# Antibody Fv substitutions at a helical site on ribosomal protein uL22

The target was uL22, a protein of the large ribosomal subunit, from the Parcubacteria group. Its site comprised helical surface and adjoining loops. None of these binders was made or assayed, so all structures and effects on binding are predictions.

Target sequence: MTKITAQLNSLRIAPRKVRIVADLIKGMEARDAEHQLRFLAKGASRPLLKLIKSAIANAHHNAGIKSDEPLVIRDLRVDEGRTLKRFMPRARGRATTIRKRTSNILLVLEPRVLSKSADAKRK

Starting Fv: VH: QITLKESGPTLVKPTQTLTLTCTFSGFSEDPSRLQFSWIRQPPGKALEWLALINEGDDEGNNPSLKSRLTVTKDTSKNQVVLTMTNMDPVDTATYYCARLALSYYADYWGQGTLVTVSS VL: DIQMTQSPSSLSTSVGDRVTITCRASQGVDRYLAWYQQKPGKAPKLLIYEATKLQSGVASRFSGSGSGTDFTFTISSLQPEDVATYFCQQYYDLPFTFGQGTKLEIK

A model of the two together, with the target as the first chain:
Amino acid sequence: MTKITAQLNSLRIAPRKVRIVADLIKGMEARDAEHQLRFLAKGASRPLLKLIKSAIANAHHNAGIKSDEPLVIRDLRVDEGRTLKRFMPRARGRATTIRKRTSNILLVLEPRVLSKSADAKRK
Amino acid sequence: QITLKESGPTLVKPTQTLTLTCTFSGFSEDPSRLQFSWIRQPPGKALEWLALINEGDDEGNNPSLKSRLTVTKDTSKNQVVLTMTNMDPVDTATYYCARLALSYYADYWGQGTLVTVSS
Amino acid sequence: DIQMTQSPSSLSTSVGDRVTITCRASQGVDRYLAWYQQKPGKAPKLLIYEATKLQSGVASRFSGSGSGTDFTFTISSLQPEDVATYFCQQYYDLPFTFGQGTKLEIK
């Protein structure tokens, strides 16, 4: 089994905001996704960048995948996590409940060779 | 057919602000997902990267020109706009708009527009 | 800033010859290196991306190799229409930077 997974749970960013970034990089080679995320200033780009780096390191150290072997983002799922409630004073005699959504993220990497056709030179 | 076309003034005076517009068409992607760069080439000199705007509307600017540059993307008009303040004769160059692939190499270039800065 | 140094600055050679141009980065840029061709009075045209990959519609006589800091661009058999200036560009880190170019002529 050569699939590599990594999780980031209870991320304090709303799932919709995380999905905007995740959808940009699904299906990309992991190193290209890293490169894309380095220049994107969205709030979710840093956590996803760290998650991808961790998964690549796991692939090399734990699964024995060579450092030059291309890895593809097979799946990047964003599920709704717990909703955190906060109270914020807005005006005297009134308080507003603020809901802070969280996200649970599952990243699956696999070697590009597993999705190969008869032509090994395909990207 | 994919096209990029730079337009704007060809002559500006020192200290004026330059505004260049790149109009793009023919890309199959949603315009909001497109990324662009501005690059210039002084006559007879090397290319100099100026700025990019990614699909998140985040700017990356050349630090040597950072305070002078603004790049915006208007997807409703299919336009990318470069604004460069305080023009100087050393800024005389051909200015190019280029589409950036997701990993940021420039796969399509406009024809360029020569901007001359002189009194 | 990452400096890109091309060699040679200019080159004059014969139709059919093998042409080799090198590009050295002042620090590692992985495979995030592109090669462009610019004919006089024209915009640059992408030939090679990710150091080794041929852009669609580009002739197979063009190739690239290398990674990290040392890169090579090759024309396997020079054609008359290849007269141009060639330059490399790193897109690994901001600001993106170009080599100063190699002017290729036929003689």

Heavy- and light-chain residues carry the prefixes H: and L: and are numbered sequentially along each chain. Target residues have no prefix.

In the starting model, H:Tyr104, L:Leu94 and L:Phe96 gathered around Phe39. H:Gln35 hydrogen-bonded to Gln36, L:Tyr32 lay against His35, and L:Asp93 formed a salt bridge with Arg38.

## CDR-H3 and CDR-L3 along the His35–Phe39 helix

The mutant combining H:G56A, H:L102Y and H:Y104F performed on a par with the starting design in silico. H:Tyr102 reached beyond leucine's partner, Met28, to Asp32 and Arg122, and H:Phe104 added His35 to its contacts with Gln36 and Phe39. H:Ala56 only grazed the target. The extra contacts brought no evident benefit, and the starting design was retained.

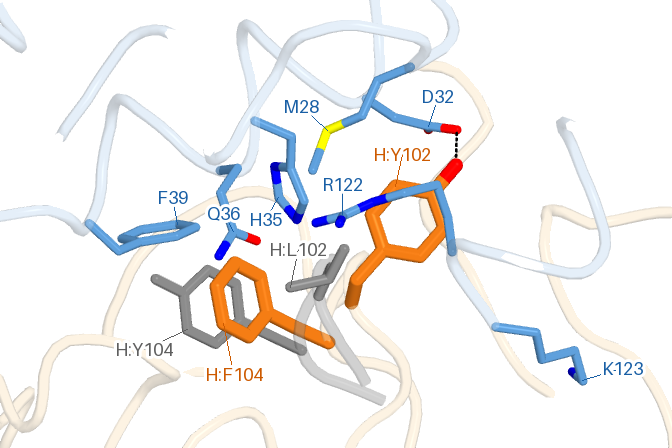
H:L102Y and H:Y104F near Met28, Asp32, His35 and Phe39, with old side chains gray, new ones orange and target residues blue. Only one of the repeated predictions is pictured each time, with dashes for its possible hydrogen bonds; the text goes by what most predictions agree on, which may be fewer bonds.

With H:Y104F, L:K53R and L:Y92H, the Fv outperformed the starting design in silico by a wide margin. H:Phe104 again gained His35, the backbone hydrogen bond from L:92 moved from Arg38 to His35, and L:Arg53 found no stable partner. Elsewhere, H:Glu55 paired with Arg122. Since H:Y104F had also appeared in the preceding mutant, it could not be credited alone. All three substitutions were carried forward.

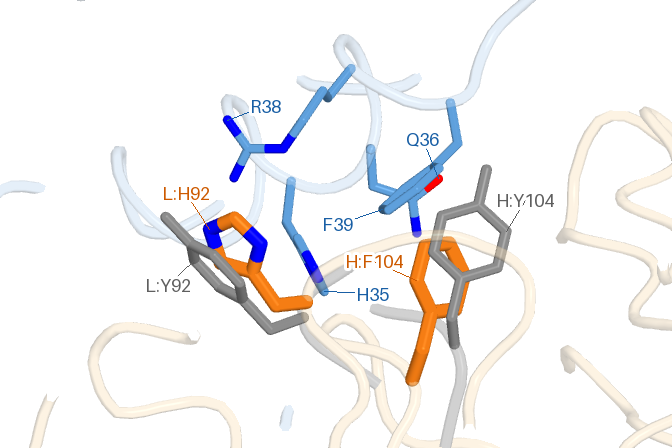
H:Y104F and L:Y92H beside His35, Gln36, Arg38 and Phe39.

## The heavy chain around Gln36

H:N54Y with L:Q55E greatly underperformed the best design so far in silico. H:Tyr54 exchanged a hydrogen bond to Gln36 for contact with Leu24 and Leu40, and neighboring salt bridges to Arg122 and Lys42 disappeared. The bulky ring may have displaced CDR-H2, outweighing a new salt bridge from L:Glu55 to Lys123.

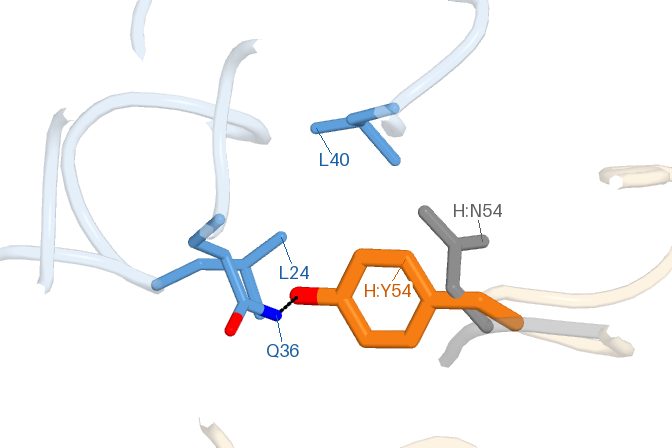
H:N54Y near Leu24, Gln36 and Leu40, with the old binder laid onto the new pose.

The pair H:Q35L and H:L102T also underperformed severely in silico. The mutant could not be placed reliably on the target, so its contacts were unknown. Leucine cannot reproduce the hydrogen bond from H:Gln35 to Gln36, and threonine probably covered less of the Met28, Asp32, Arg122 and Lys123 surface than H:Leu102 had.

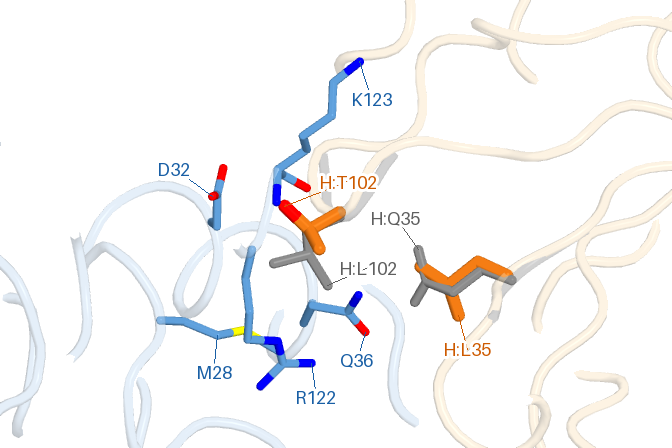
H:L102T and H:Q35L laid onto the earlier design's pose, near Met28, Asp32 and Gln36.

Combining H:E55L with H:L102Y gave a mutant that outperformed the best design so far in silico. H:Leu55 gave up glutamate's Leu24 contact and Arg122 salt bridge to rest against Gln36. H:Tyr102 kept Met28, Asp32 and the backbone hydrogen bond to Gln36, while trading Arg122 and Lys123 for packing and a hydrogen bond with Asp119. H:Asn54 switched from Gln36 to the Phe39 backbone. The earlier mutant containing H:L102Y had made no headway, which suggested that H:Leu55 or the combination mattered. Both substitutions were carried forward.

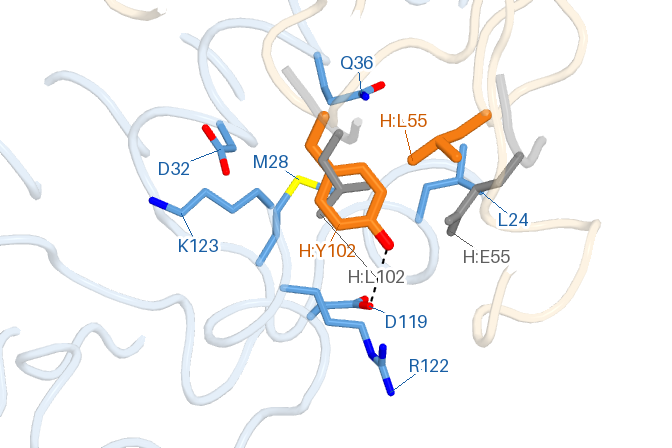
H:L102Y and H:E55L among Leu24, Met28, Gln36, Asp119 and Arg122.

## CDR-H2 and the Leu40–Lys42 loop

Against this new best design, H:L55I with H:D58L underperformed in silico. H:Ile55 added contacts with Leu24 and Met28. H:Leu58 met Leu40 but lost aspartate's hydrogen bond to the Ala41 backbone and its salt bridge with Lys42. H:Asn54 and H:Gly56 lost their hydrogen bonds too, suggesting that nonpolar contact was a poor replacement for this polar network.

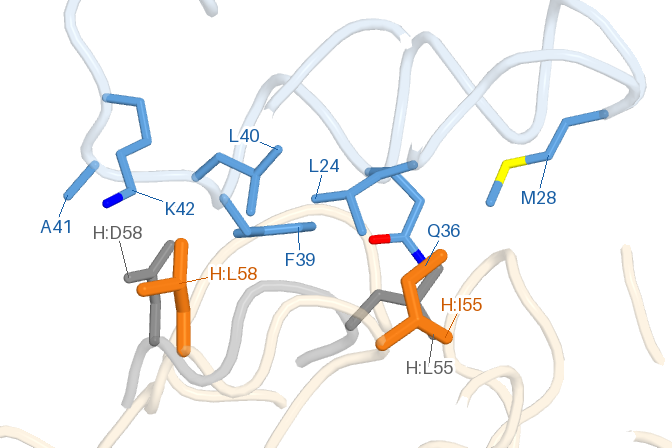
H:D58L and H:L55I near Leu24, Gln36, Leu40, Ala41 and Lys42.

The H:D58E and H:F104G mutant likewise underperformed in silico. Glutamate preserved the bonds to Ala41 and Lys42, although those made by H:Asn54 and H:Gly56 were lost. Glycine removed the ring that had covered His35, Gln36 and Phe39, which seemed the likelier cause.

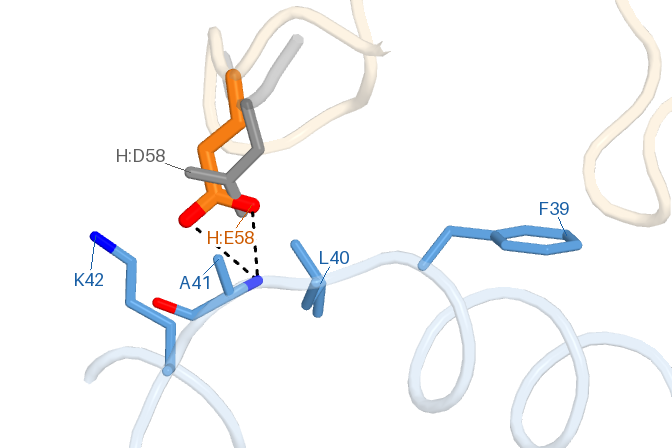
H:D58E beside Phe39, Leu40, Ala41 and Lys42.

## CDR-H3 between Met28 and the target's C-terminus

Together, H:Q35I, H:A101E and H:Y105E underperformed the best design so far by a large margin in silico. Where the old CDR-H3 residues had only brushed Lys123, H:Glu101 bonded to the Arg122 backbone and H:Glu105 paired with Lys121. However, H:Ile35 lost the hydrogen bond to Gln36, and the binder shifted. Acidic contacts with the basic tail apparently did not compensate.

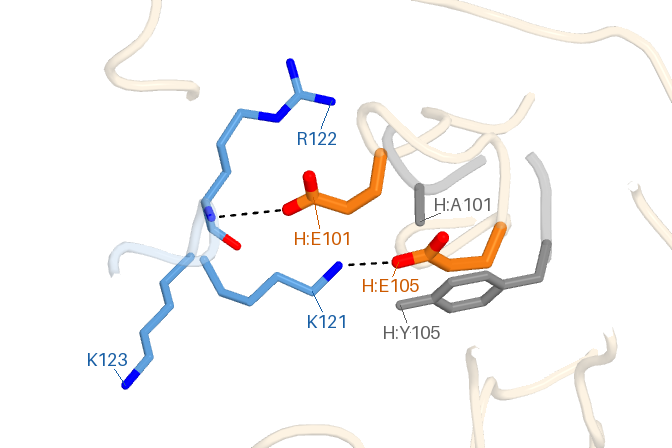
H:A101E and H:Y105E near Lys121, Arg122 and Lys123.

A mutant carrying H:L55G, H:Y102R and H:F104K underperformed heavily in silico. No dependable model of the complex emerged. Removing leucine from beside Gln36 while replacing both rings with flexible cations plausibly cost packing and added repulsion from the basic target.

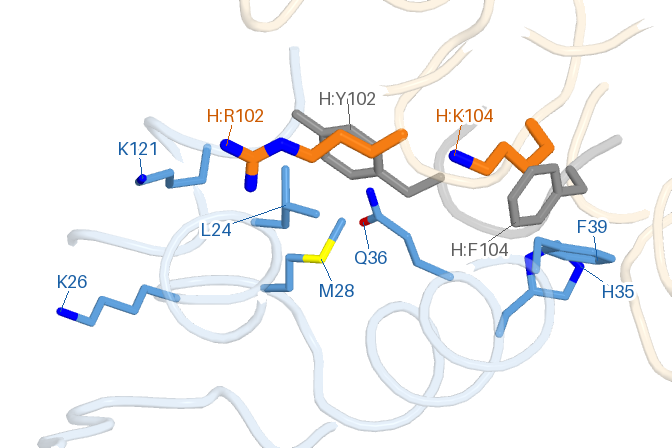
H:Y102R and H:F104K with Met28, His35, Gln36, Phe39 and Lys121.

H:L55I, H:Y102F and L:Y49K left performance in silico essentially unchanged and were not adopted. H:Ile55 held Gln36 and added Leu24, while L:Lys49 lost tyrosine's contact with Lys123. H:Phe102 kept Met28, Asp32 and the backbone bond to Gln36 but released Asp119, implying that the tyrosine hydroxyl was dispensable.

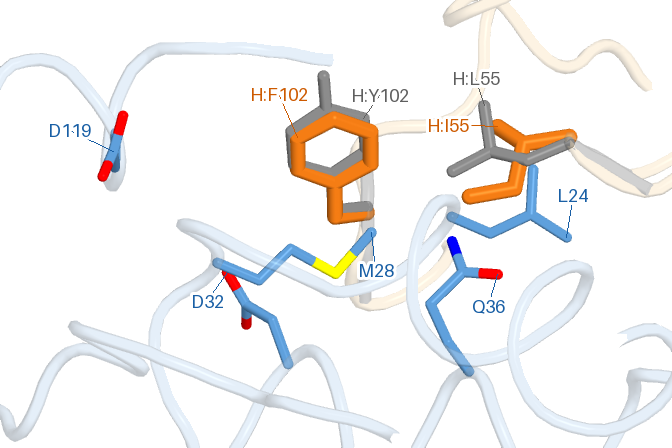
H:Y102F and H:L55I near Leu24, Met28, Asp32, Gln36 and Asp119.

When H:Y102K was paired with L:Y32L, the Fv underperformed in silico. H:Lys102 still lay along Met28 and Asp32, but left Asp119 for the backbones of Lys121 and Lys123. The salt bridge from H:Arg33 to Asp119 also broke. L:Leu32 maintained contact with His35, so loss of the ring at H:102 was the more probable cause.

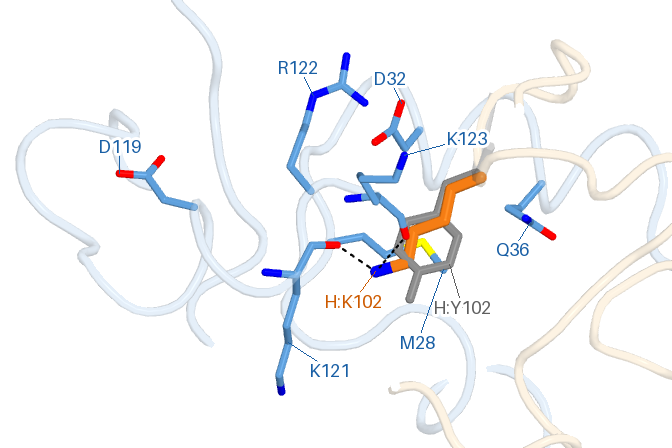
H:Y102K among Met28, Asp32, Asp119, Lys121 and Lys123.

## CDR-H2 and CDR-H3 across the central helix

The combination of H:S28R, H:N54Q and H:F104N underperformed the best design so far in silico. H:Arg28 made no lasting contact, and H:Gln54 moved from the Phe39 backbone to Gln36 and Leu40. H:Asn104 retained only His35, consistent with a small polar side chain covering the helix less well than phenylalanine.

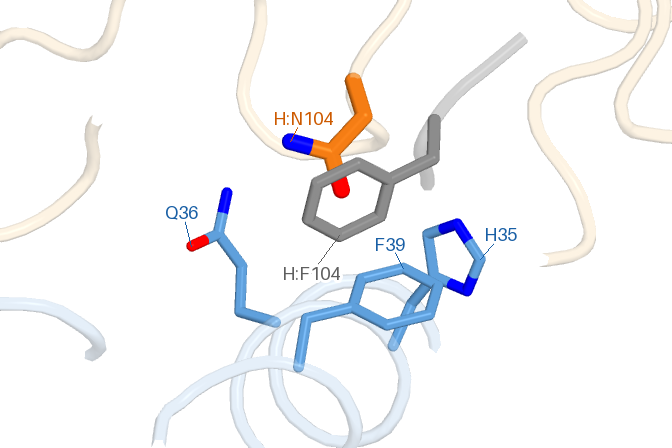
H:F104N beside His35, Gln36 and Phe39.

Introducing H:L55E and H:Y102H caused the Fv to underperform sharply in silico. The restored glutamate only skimmed Leu24, Met28 and Gln36, without recovering its former salt bridge. Histidine kept Met28 but lost Asp32, Gln36 and Asp119, so a smaller, more polar ring appeared insufficient in this pairing.

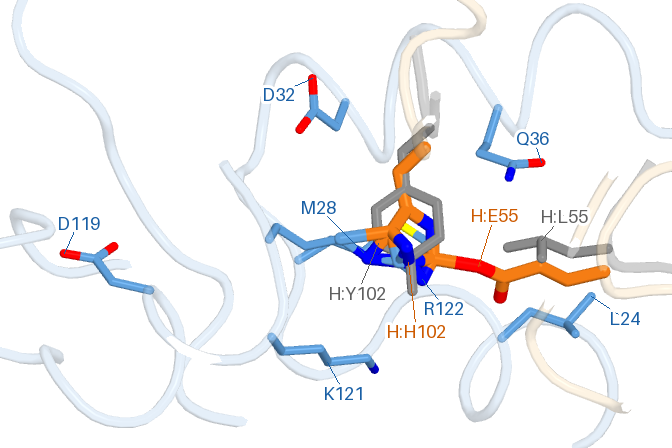
H:Y102H and H:L55E near Leu24, Met28, Asp32, Gln36 and Asp119.

In silico, the mutant with H:L55Y, H:E59K and H:Y102S greatly underperformed. H:Tyr55 still touched Gln36, and H:59 had no stable contact with either charge. H:Ser102 preserved the backbone bond to Gln36 but none of the packing against Met28, Asp32 and Asp119, again pointing to a need for side-chain bulk there.

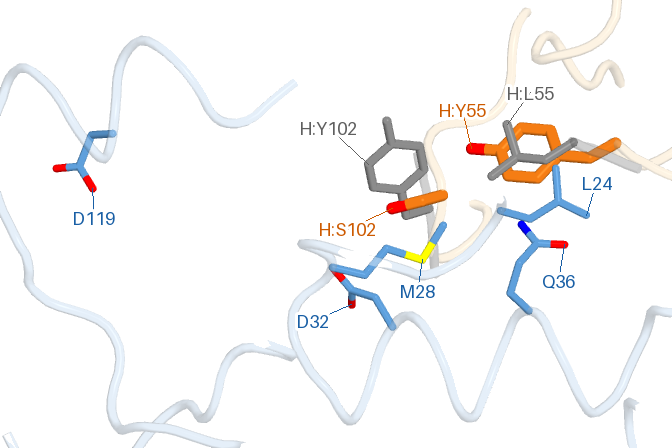
H:Y102S and H:L55Y near Met28, Asp32, Gln36 and Asp119.

## CDR-H1 and the light-chain flank

H:R33N, H:L55V and L:R31Q jointly underperformed the best design so far in silico. H:Asn33 lost arginine's links to the Leu24 backbone and Asp119, and H:Tyr102 also parted from Asp119. H:Val55 kept Gln36 and added Leu24, while L:Gln31 removed a positive charge close to the target's Arg31. That relief apparently did not offset the shorter, uncharged side chain at H:33.

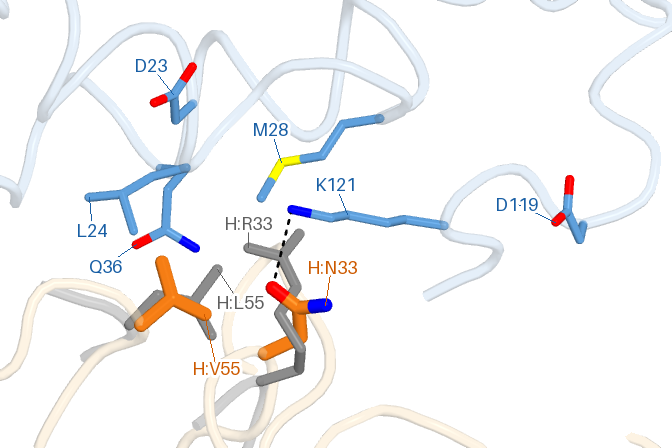
H:R33N and H:L55V near Leu24, Gln36, Asp119 and Lys121.

The H:Y105E and L:Y32L mutant roughly matched the best design so far in silico and was not kept. H:Glu105 lost a marginal contact with Lys123, and L:Leu32 took over tyrosine's place against His35. Neither position seemed to require an aromatic ring.

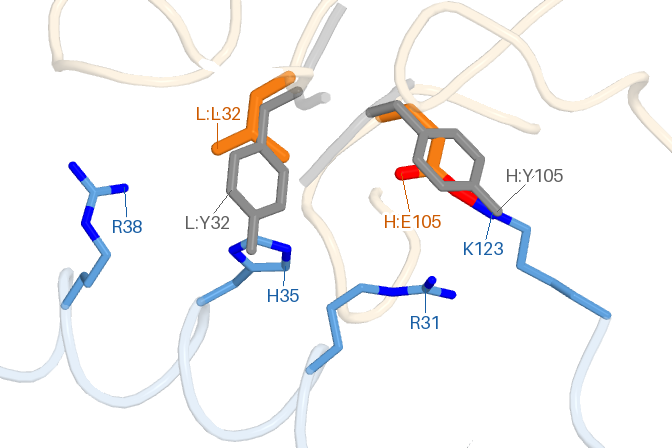
L:Y32L and H:Y105E with the target's Arg31, His35, Arg38 and Lys123.

With H:L55T and L:D93L, the Fv underperformed by a wide margin in silico. H:Thr55 lost Gln36 and scarcely reached Leu24, and nearby hydrogen bonds to Phe39 and Lys42 disappeared. L:Leu93 abolished the salt bridge with Arg38. Either substitution could have driven the decline.

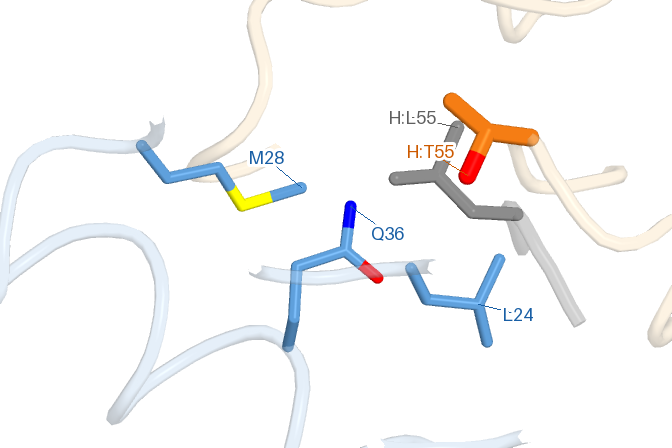
H:L55T near Leu24, Met28 and Gln36.

## The complete interface

The best design overall carried H:E55L, H:L102Y, H:Y104F, L:K53R and L:Y92H. It far outperformed the starting design in silico, and its interface was predicted with moderate confidence.

Final Fv: VH: QITLKESGPTLVKPTQTLTLTCTFSGFSEDPSRLQFSWIRQPPGKALEWLALINLGDDEGNNPSLKSRLTVTKDTSKNQVVLTMTNMDPVDTATYYCARLAYSFYADYWGQGTLVTVSS VL: DIQMTQSPSSLSTSVGDRVTITCRASQGVDRYLAWYQQKPGKAPKLLIYEATRLQSGVASRFSGSGSGTDFTFTISSLQPEDVATYFCQQYHDLPFTFGQGTKLEIK

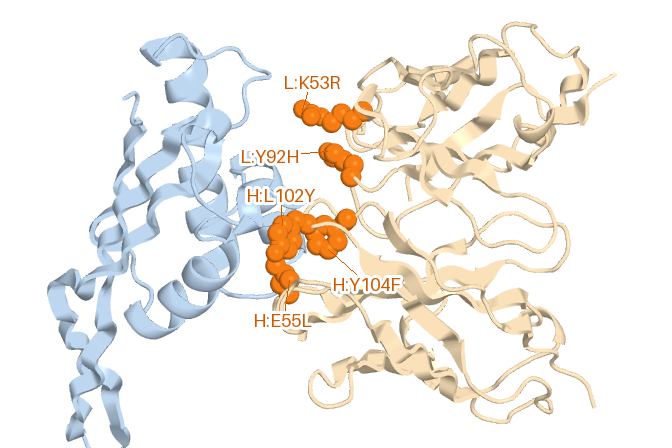
The final complex, with the target pale blue, the binder pale orange and side chains that differ from the start as orange spheres.

Because every mutant combined substitutions, preferences at single positions remained inferences. The predictions favored large, mostly nonpolar rings in CDR-H3: phenylalanine at H:104 over His35, Gln36 and Phe39, and tyrosine or phenylalanine at H:102 over Met28 and Asp32. Beside Gln36, they favored leucine or isoleucine at H:55. L:His92, whose backbone bonded to Arg38 in the final model, and L:Arg53 accompanied the largest gain, although their separate roles were unresolved.

Around this core, the favored designs kept polar partners: H:Gln35 for Gln36, H:Asn54 for the Phe39 backbone, H:Asp58 for Ala41 and Lys42, H:Arg33 for Leu24 and Asp119, and L:Asp93 for Arg38. L:32 and H:105 appeared more tolerant. The predictions disfavored mutants with small, strongly polar or charged residues at H:102 and H:104, and those that placed hydrophobic side chains at H:35, H:54, H:58 or L:93, even when new contacts formed elsewhere.